# Fitting a nanobody to a helix and strand of an NTF2 family protein

An isoleucine on a helix marks this site, with glutamates along the same helix and a loop running into a strand nearby. The target is a nuclear transport factor 2 (NTF2) family protein from a Flavobacterium species, or possibly one domain of it, and the binder is a 121-residue nanobody. All structures here are computed, so read every effect on binding as a prediction, not a measurement.

Target sequence: MNKLKKIPLLSSLFFLVLIGCNNNDDKNSSQNSDEIALLSQETKKVVEHHLEAFIQGDVDKTLEDYTDDSVLISEGINEQGYVKGLAQIRANFENVYANYFPPTTTNFTLETMTVSGETAHITWTSATTDYTTDTFVVRNGKIVAQTFAAKYKQ

Starting nanobody: QVQLVESGGGSVQAGGSLRLSCAASGYTDSIKSVAWFRQAPGKGDERVAVILTTLGITNYADSVKGRFTISQDNAKNTVYLQMNSLKPEDTALYYCASSGKITLSTEYDNWGQGTQVTVSS

This is the structural model for those sequences.
């Protein structure tokens, strides 16, 4: 099903709750920065392993980074817009590597990777897409949530 | 900013082997992908092998899979193409290209001049 939909721009009302605390704890800020840096290293390793598996079209290797609690969200992935758990995620990547991004013809190019703590965002291009993006949430060395969106070439 | 120089081409009989070298200089820390291309007379460019140098991942054209091996020596800033079981249809100008992106596409930033490989019957 080839549906090209604009993802609605989520207009959000920003609630800024100002808590009247004049003390910034530099110790907590430093510890938080160190913790984010370590989490960022772990997150990056998981995403790089995912990219390796994707480039190879290796479904077994791909599934190493997911659990039964993992959710993959994408417009057009199915009627409900997401798959959950190892069985559904496996079936999704079998379909992806056979029909959408075969390793021999995809011509993958990583354009950006941004990692902060447990979250990574990538943008990439391919033989069939002008703009492709994923967001990953990584916990305990596993992808617990992932989004995907693409602008397909005409 | 990146210069690529190929070497190792020459003439060999069918069934023989050659090893090509792609030596990089300049801003070599920026290199994230290196590919070998070949151009046979009357044909367009064919990418025969690519290595994603930061990930260590390799990919090959079907025409050379199992016969050619791409590898890297980061200490020498050099990428190799080991070509075994050569066939007359492997005759081509071989050249390397590099990119500052992790890429399996055919669009590269820097290109070498090439080295001729001739495989006789």
């Amino acid at each position: 099903m080839n549906k090209l939909k604009k993802i609605p721009l989520l207009s959000s009302l920003f609630f800024l709750v100002l808590i009247g605390c004049n003390n910034n704890d530099d110790k907590n800020s430093s510890q938080n920065s160190d913790e984010i840096a370590l989490l960022s290293q772990e997150t990056k390793k998981v995403v790089e392993h995912h990219l390796e598996a994707f480039i190879q079209g290796d479904v077994d290797k791909t599934l190493e980074d997911y659990t039964d609690d993992s959710v993959l969200i994408s417009e057009g992935i199915n009627e409900q817009g997401y798959v959950k758990g190892l069985a559904q995620i496996r079936a999704n990547f079998e379909n992806v590597y056979a029909n959408y991004f075969p390793p021999t013809t995809t011509n993958f190019t990583l354009e950006t990777m941004t990692v902060s703590g447990e979250t990574a965002h990538i943008t990439w291009t391919s033989a069939t897409t002008d703009y492709t993006t994923d967001t990953f949430v990584v916990r305990n060395g596993k992808i617990v949530a992932q989004t995907f969106a693409a602008k397909y070439k005409q | 900013q990146v210069q690529l120089v190929e070497s190792g081409g020459g003439s060999v009989q069918a069934g023989g082997s050659l090893r090509l070298s792609c030596a990089a200089s300049g801003y070599t820390d920026s290199i994230k992908s290196v590919a070998w291309f070949r151009q046979a007379p009357g044909k367009g460019d064919e990418r025969v092998a690519v290595i994603l140098t930061t990930l260590g991942i390799t990919n090959y054209a079907d025409s050379v899979k199992g016969r050619f091996t791409i590898s890297q020596d980061n200490a020498k800033n050099t990428v190799y193409l080991q070509m075994n079981s050569l066939k007359p249809e492997d005759t081509a100008l071989y050249y390397c290209a590099s990119s500052g992106k992790i890429t399996l596409s055919t669009e590269y930033d820097n290109w070498g001049q090439g080295t001729q490989v001739t495989v006789s019957s």

Numbering runs sequentially along each chain, without an antibody scheme. At the start, the binder's CDR2 loop lies against the helix, with L55 touching target E48 and I57 touching target E52 and I55. In CDR3, binder I102 and L104 make backbone hydrogen bonds to target L110 and F108, while binder K101 forms a salt bridge with target E111.

Every mutation is made in the binder, on the best design so far, called the baseline.

## L104H

Problem: Does L104H in CDR3 strengthen predicted binding to the target?

Solution: No, predicted binding gets much weaker. Binder L104 rests against target I55, N107 and F108, and bonds to F108 through its backbone. With histidine, the model finds no reliable placement for the nanobody. The rigid ring may fit poorly between helix and loop.

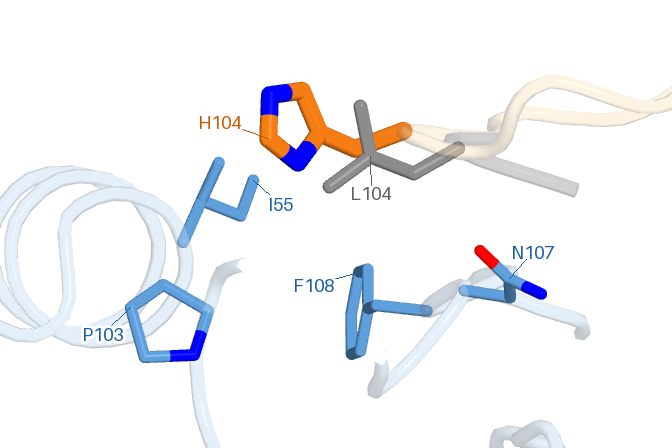
L104H near target I55, P103, N107 and F108, with the old side chain gray, the new one orange and target residues blue. Throughout, dashed lines are the polar contacts of just the one model drawn; the discussion ignores those that don't recur across predictions.

## I102F

Problem: Would the binder be expected to bind better or worse after I102F in CDR3?

Solution: Neither, it should be similar. Both residues lie against target L110 and make the same backbone hydrogen bond to it. The position seems to accept either hydrophobic side chain, and the baseline keeps isoleucine.

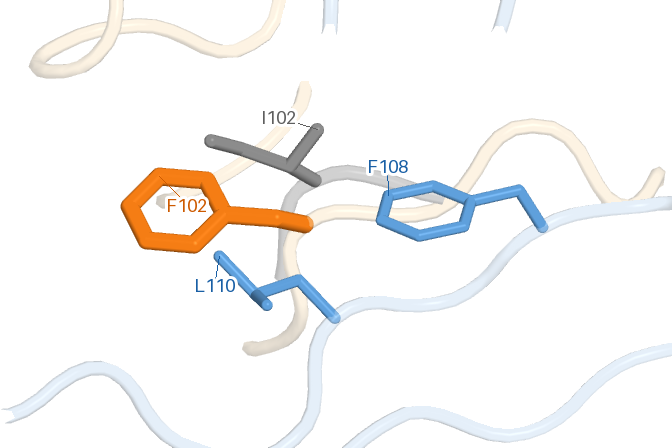
I102F beside target F108 and L110.

## T103S

Problem: Is there any predicted binding benefit from T103S in CDR3?

Solution: None, it is a predicted liability. Binder T103 touches target T109 and hydrogen bonds to it. Serine keeps a hydroxyl but lacks the methyl group, and this variant has no dependable docked structure. In this baseline, the methyl may help steady the loop.

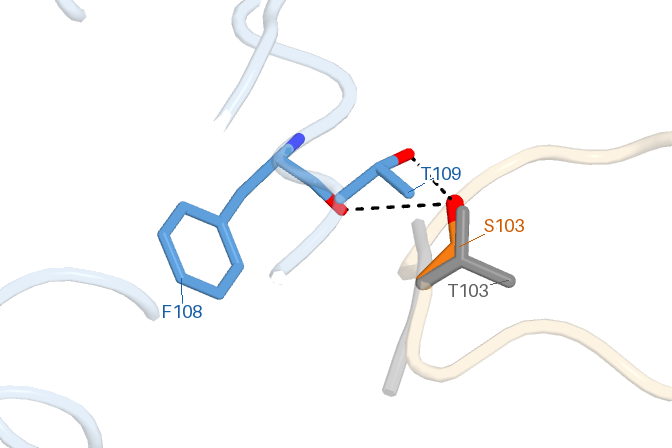
T103S beside target F108 and T109.

## L52Y

Problem: Does L52Y in CDR2 tighten the modelled binding?

Solution: No, modelled binding weakens sharply. Binder L52 only grazes target I55, and with tyrosine the complex becomes uncertain. A light contact need not mean spare room: the larger ring may crowd the helix or disturb the binder's own loops.

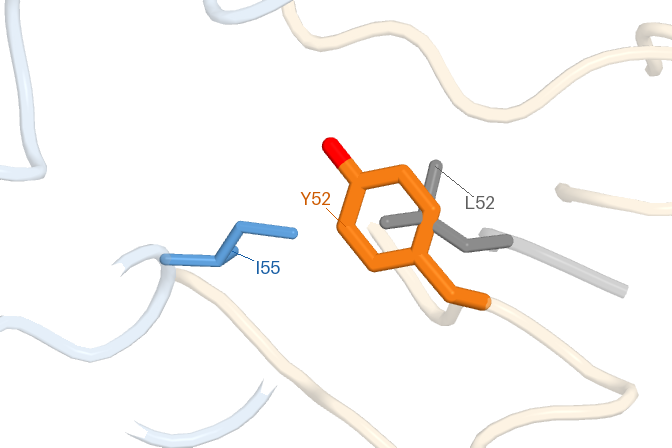
L52Y near target I55.

## S105N

Problem: Should binding be better or worse after S105N in CDR3?

Solution: Worse, by prediction. Binder S105 brushes target N107, F108 and T109. Asparagine offers more hydrogen bonding groups, but no trustworthy binding position emerges. Its amide may be too large this close to the target.

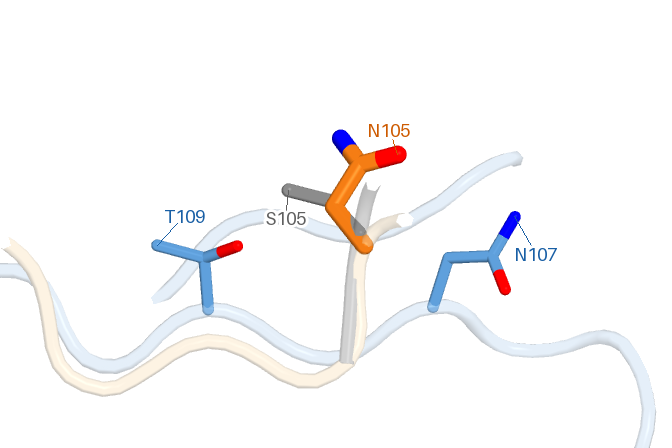
S105N beside target N107 and T109.

## S105T

Problem: Is any binding benefit expected from S105T?

Solution: None, the expected effect is harmful. Threonine preserves the hydroxyl near target N107 and T109 and adds just a methyl, yet the model cannot settle on a complex. Together with asparagine, this suggests that the position prefers a very small side chain.

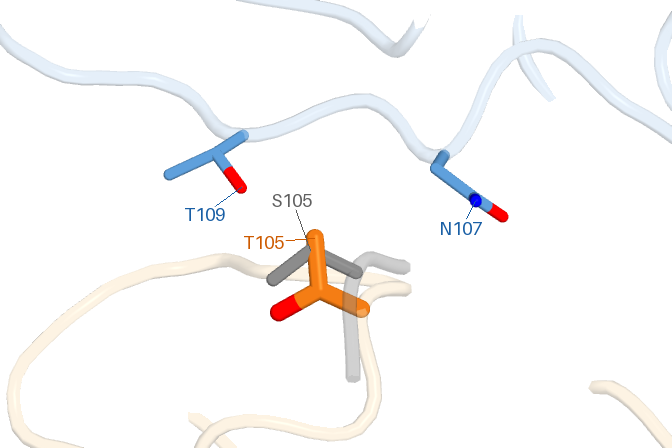
S105T beside target N107 and T109.

## T103I

Problem: Does T103I strengthen computed binding?

Solution: No, computed binding falls steeply. Isoleucine branches like threonine but has no hydroxyl to bond with target T109, and the docking becomes unreliable. Lost polarity and added bulk could both contribute.

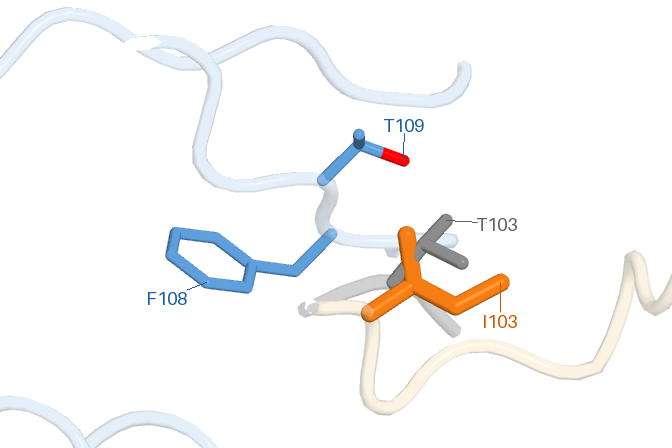
T103I beside target F108 and T109.

## L104D

Problem: Would the binder be predicted to bind better or worse after L104D?

Solution: Much better, in the prediction, and this variant becomes the baseline. Aspartate keeps the contact with target I55 and the backbone bond to F108, but gives up leucine's packing against N107 and F108.

Elsewhere, binder I57 now also reaches target E48 and L51, and the backbone of binder T58 bonds to target E52. The salt bridge from binder K101 to target E111 disappears. Aspartate shows no salt bridge of its own, so one plausible reading is that a side chain smaller than leucine or histidine lets CDR2 settle against the helix.

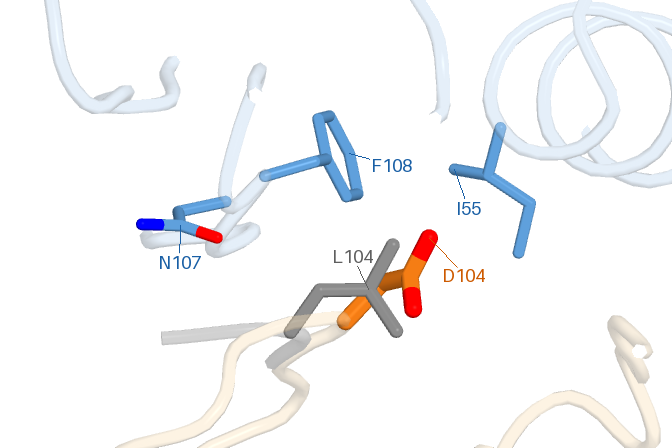
L104D among target I55, N107 and F108.

## T106N

Problem: Does any predicted binding benefit come from T106N in CDR3?

Solution: Yes, a predicted benefit, and N106 joins D104 in the baseline. Neither threonine nor asparagine touches the target consistently, so contacts do not explain the gain. Asparagine often suits turns and might favor the bound shape of CDR3.

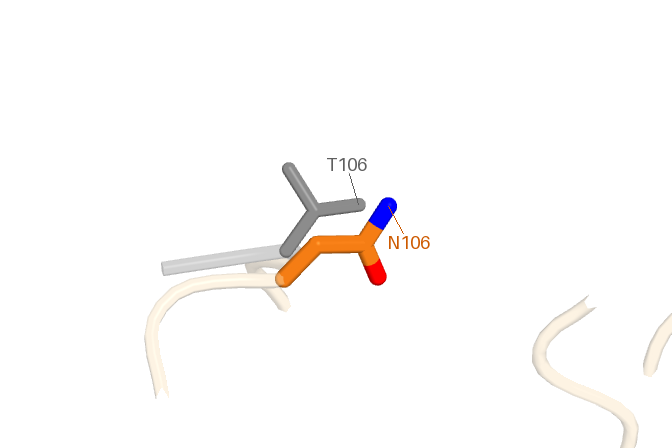
T106N, with no target residue close enough to draw.

## G100N

Problem: Does G100N in CDR3 strengthen modelled binding?

Solution: No, modelled binding stays about the same. Neither residue has a lasting contact with the target. Binder L55 picks up a contact with target L110, but with no evident payoff, and the baseline keeps glycine.

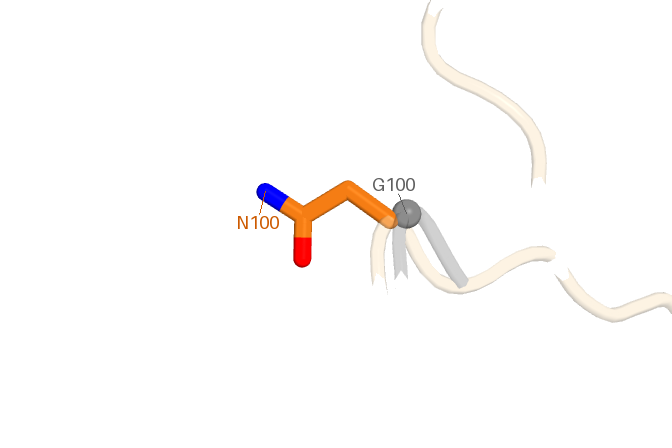
G100N, with no target residue within drawing range.

## T103L

Problem: Would predicted binding be better or worse after T103L?

Solution: Far worse, the model suggests. In the current baseline, binder T103 hydrogen bonds to target T109 and to the backbone of target F108. Leucine's side chain can do neither, and no convincing complex forms. As with isoleucine, a bulky hydrocarbon seems unsuited to this polar spot.

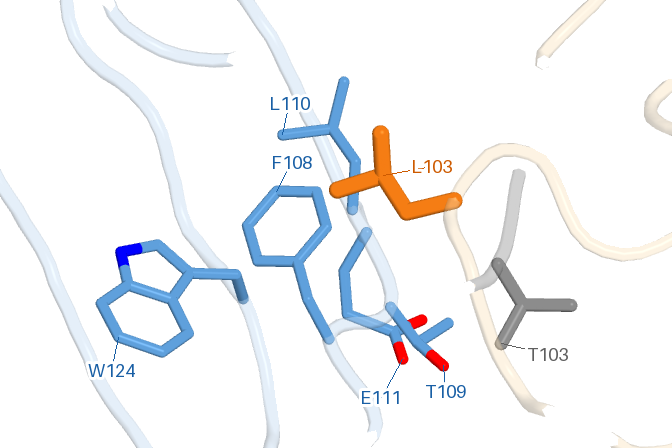
T103L laid onto the earlier design's pose, among target F108, T109, L110, E111 and W124.

## I57V

Problem: Is there any computed binding benefit from I57V in CDR2?

Solution: None, it is a large predicted liability. Binder I57 spans target E48, L51, E52 and I55, whereas valine, a carbon shorter, reaches only E52. Binder T58 also loses its backbone bond to target E52, and the returning salt bridge from binder K101 to target E111 does not compensate. Isoleucine's reach probably helps hold CDR2 on the helix.

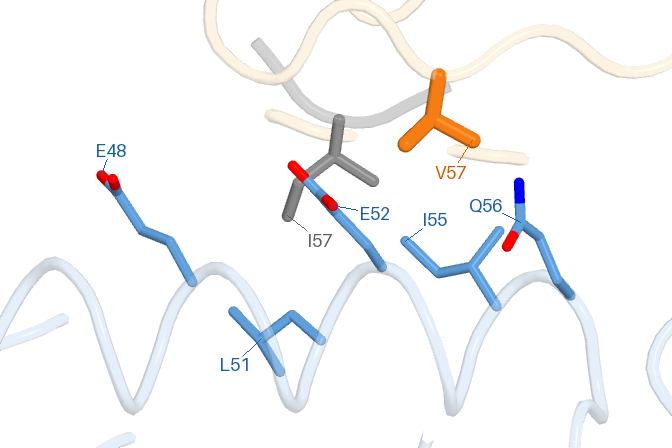
I57V against target E48, L51, E52, I55 and Q56.

## T103S alongside D104 and N106

Problem: Does T103S strengthen predicted binding in a baseline carrying D104 and N106?

Solution: Yes, it strengthens predicted binding, and S103 enters the baseline. Serine keeps threonine's hydrogen bonds to target T109 and the F108 backbone, and still rests against T109. Binder L55 gains contact with target L110, although that contact brought no gain with G100N.

The same mutation hurts the starting design. Perhaps the methyl becomes dispensable once the neighboring mutations reseat the loop, but the contacts do not establish why. A mutation's effect can depend on its background.

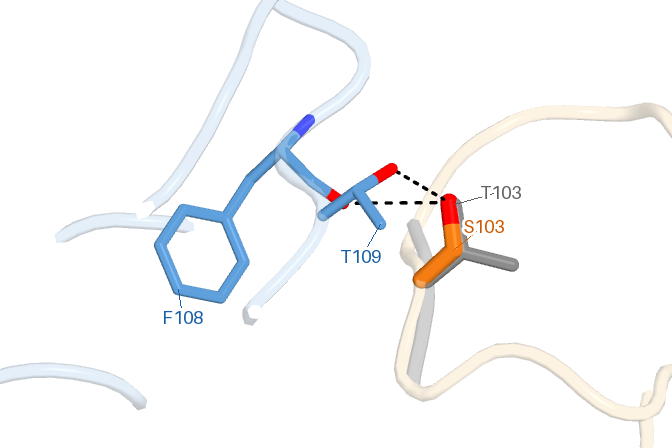
T103S beside target F108 and T109.

## D104L

Problem: Would the binder be expected to bind better or worse after D104L?

Solution: Much worse, according to the model. Restored leucine still touches target I55 and keeps the backbone bond to F108. The losses appear in CDR2, where binder T58 gives up its hydrogen bonds to target E52 and Q56. This supports the idea that residue 104 influences how the other loop meets the helix.

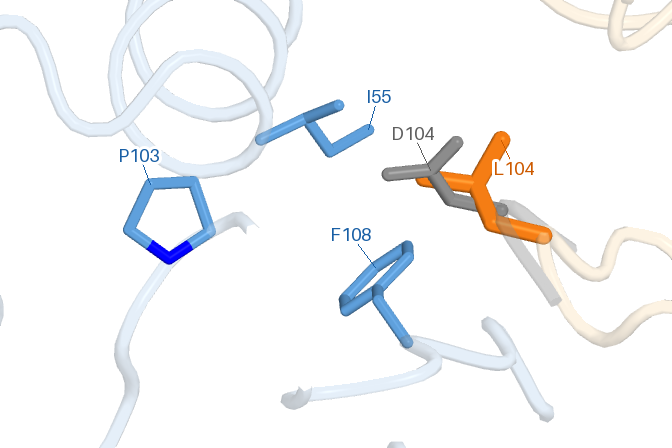
D104L near target I55, P103 and F108.

## I57Y

Problem: Is any binding benefit predicted from I57Y?

Solution: None, the predicted cost is heavy. Isoleucine nestles among target E48, L51, E52 and I55, while the tyrosine variant cannot be placed with confidence. The long aromatic side chain probably overfills this patch of helix.

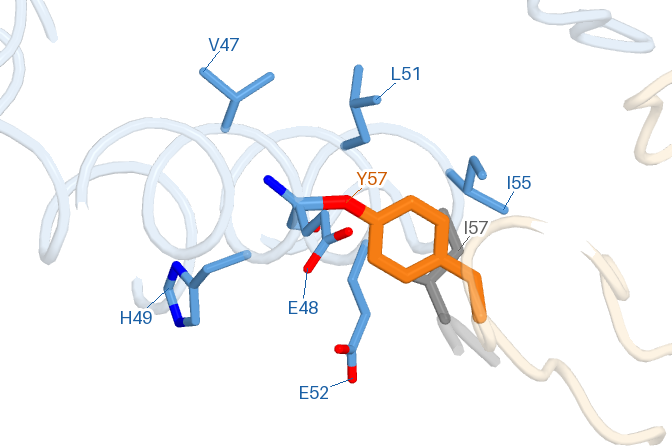
I57Y among target V47, E48, H49, L51, E52 and I55.

## I57L

Problem: Does I57L strengthen computed binding?

Solution: No, computed binding gets weaker. Leucine retains the contacts with target E48, L51 and E52 but misses I55. It matches isoleucine in size and branches at a different carbon, so shape appears to matter as well as bulk.

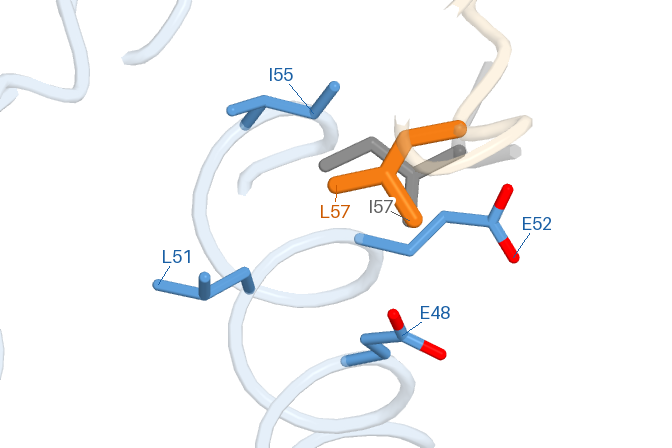
I57L against target E48, L51, E52 and I55.

## The resulting design

The best design carries T103S, L104D and T106N. It is predicted to bind far better than the starting nanobody, and its interface is modelled with confidence.

Final nanobody: QVQLVESGGGSVQAGGSLRLSCAASGYTDSIKSVAWFRQAPGKGDERVAVILTTLGITNYADSVKGRFTISQDNAKNTVYLQMNSLKPEDTALYYCASSGKISDSNEYDNWGQGTQVTVSS

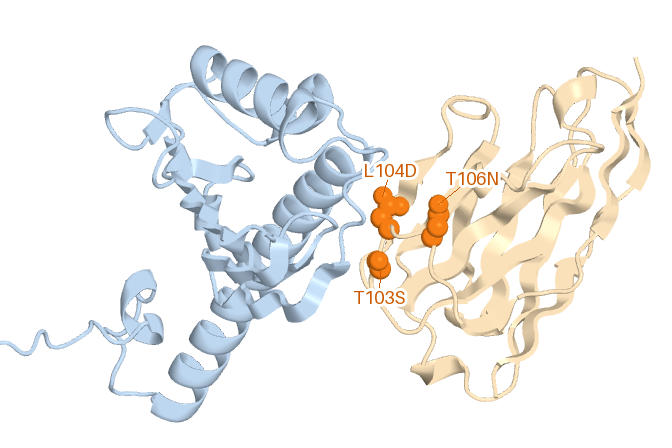
The whole final complex, with the target pale blue, the binder pale orange and the side chains that differ from the start as orange spheres.

## What this target wants from a binder

The predictions favor a binder that grips both the helix and the nearby loop and strand. On the helix, binder 57 does best as isoleucine, covering target E48, L51, E52 and I55. Beside it, binder T58 hydrogen bonds to target E52 and Q56, and binder N59 touches both I55 and Q56 and bonds to the I55 backbone. Neither T58 nor N59 is varied, so their side chain preferences remain open.

Along target F108 to L110, the predictions favor backbone hydrogen bonds from binder 102 and 104. Position 102 accepts isoleucine or phenylalanine against target L110, which binder L55 also touches. Position 103 needs a small side chain with a hydroxyl, with serine preferred once D104 and N106 are present. Aspartate is favored at 104, serine at 105 beside target N107, and asparagine at 106, just off the interface.

The models argue against tyrosine at binder 52, any of valine, leucine or tyrosine at 57, bulky hydrophobic residues at 103, histidine or leucine at 104, and threonine or asparagine at 105. They also favor preserving the helix contacts over keeping the salt bridge to target E111.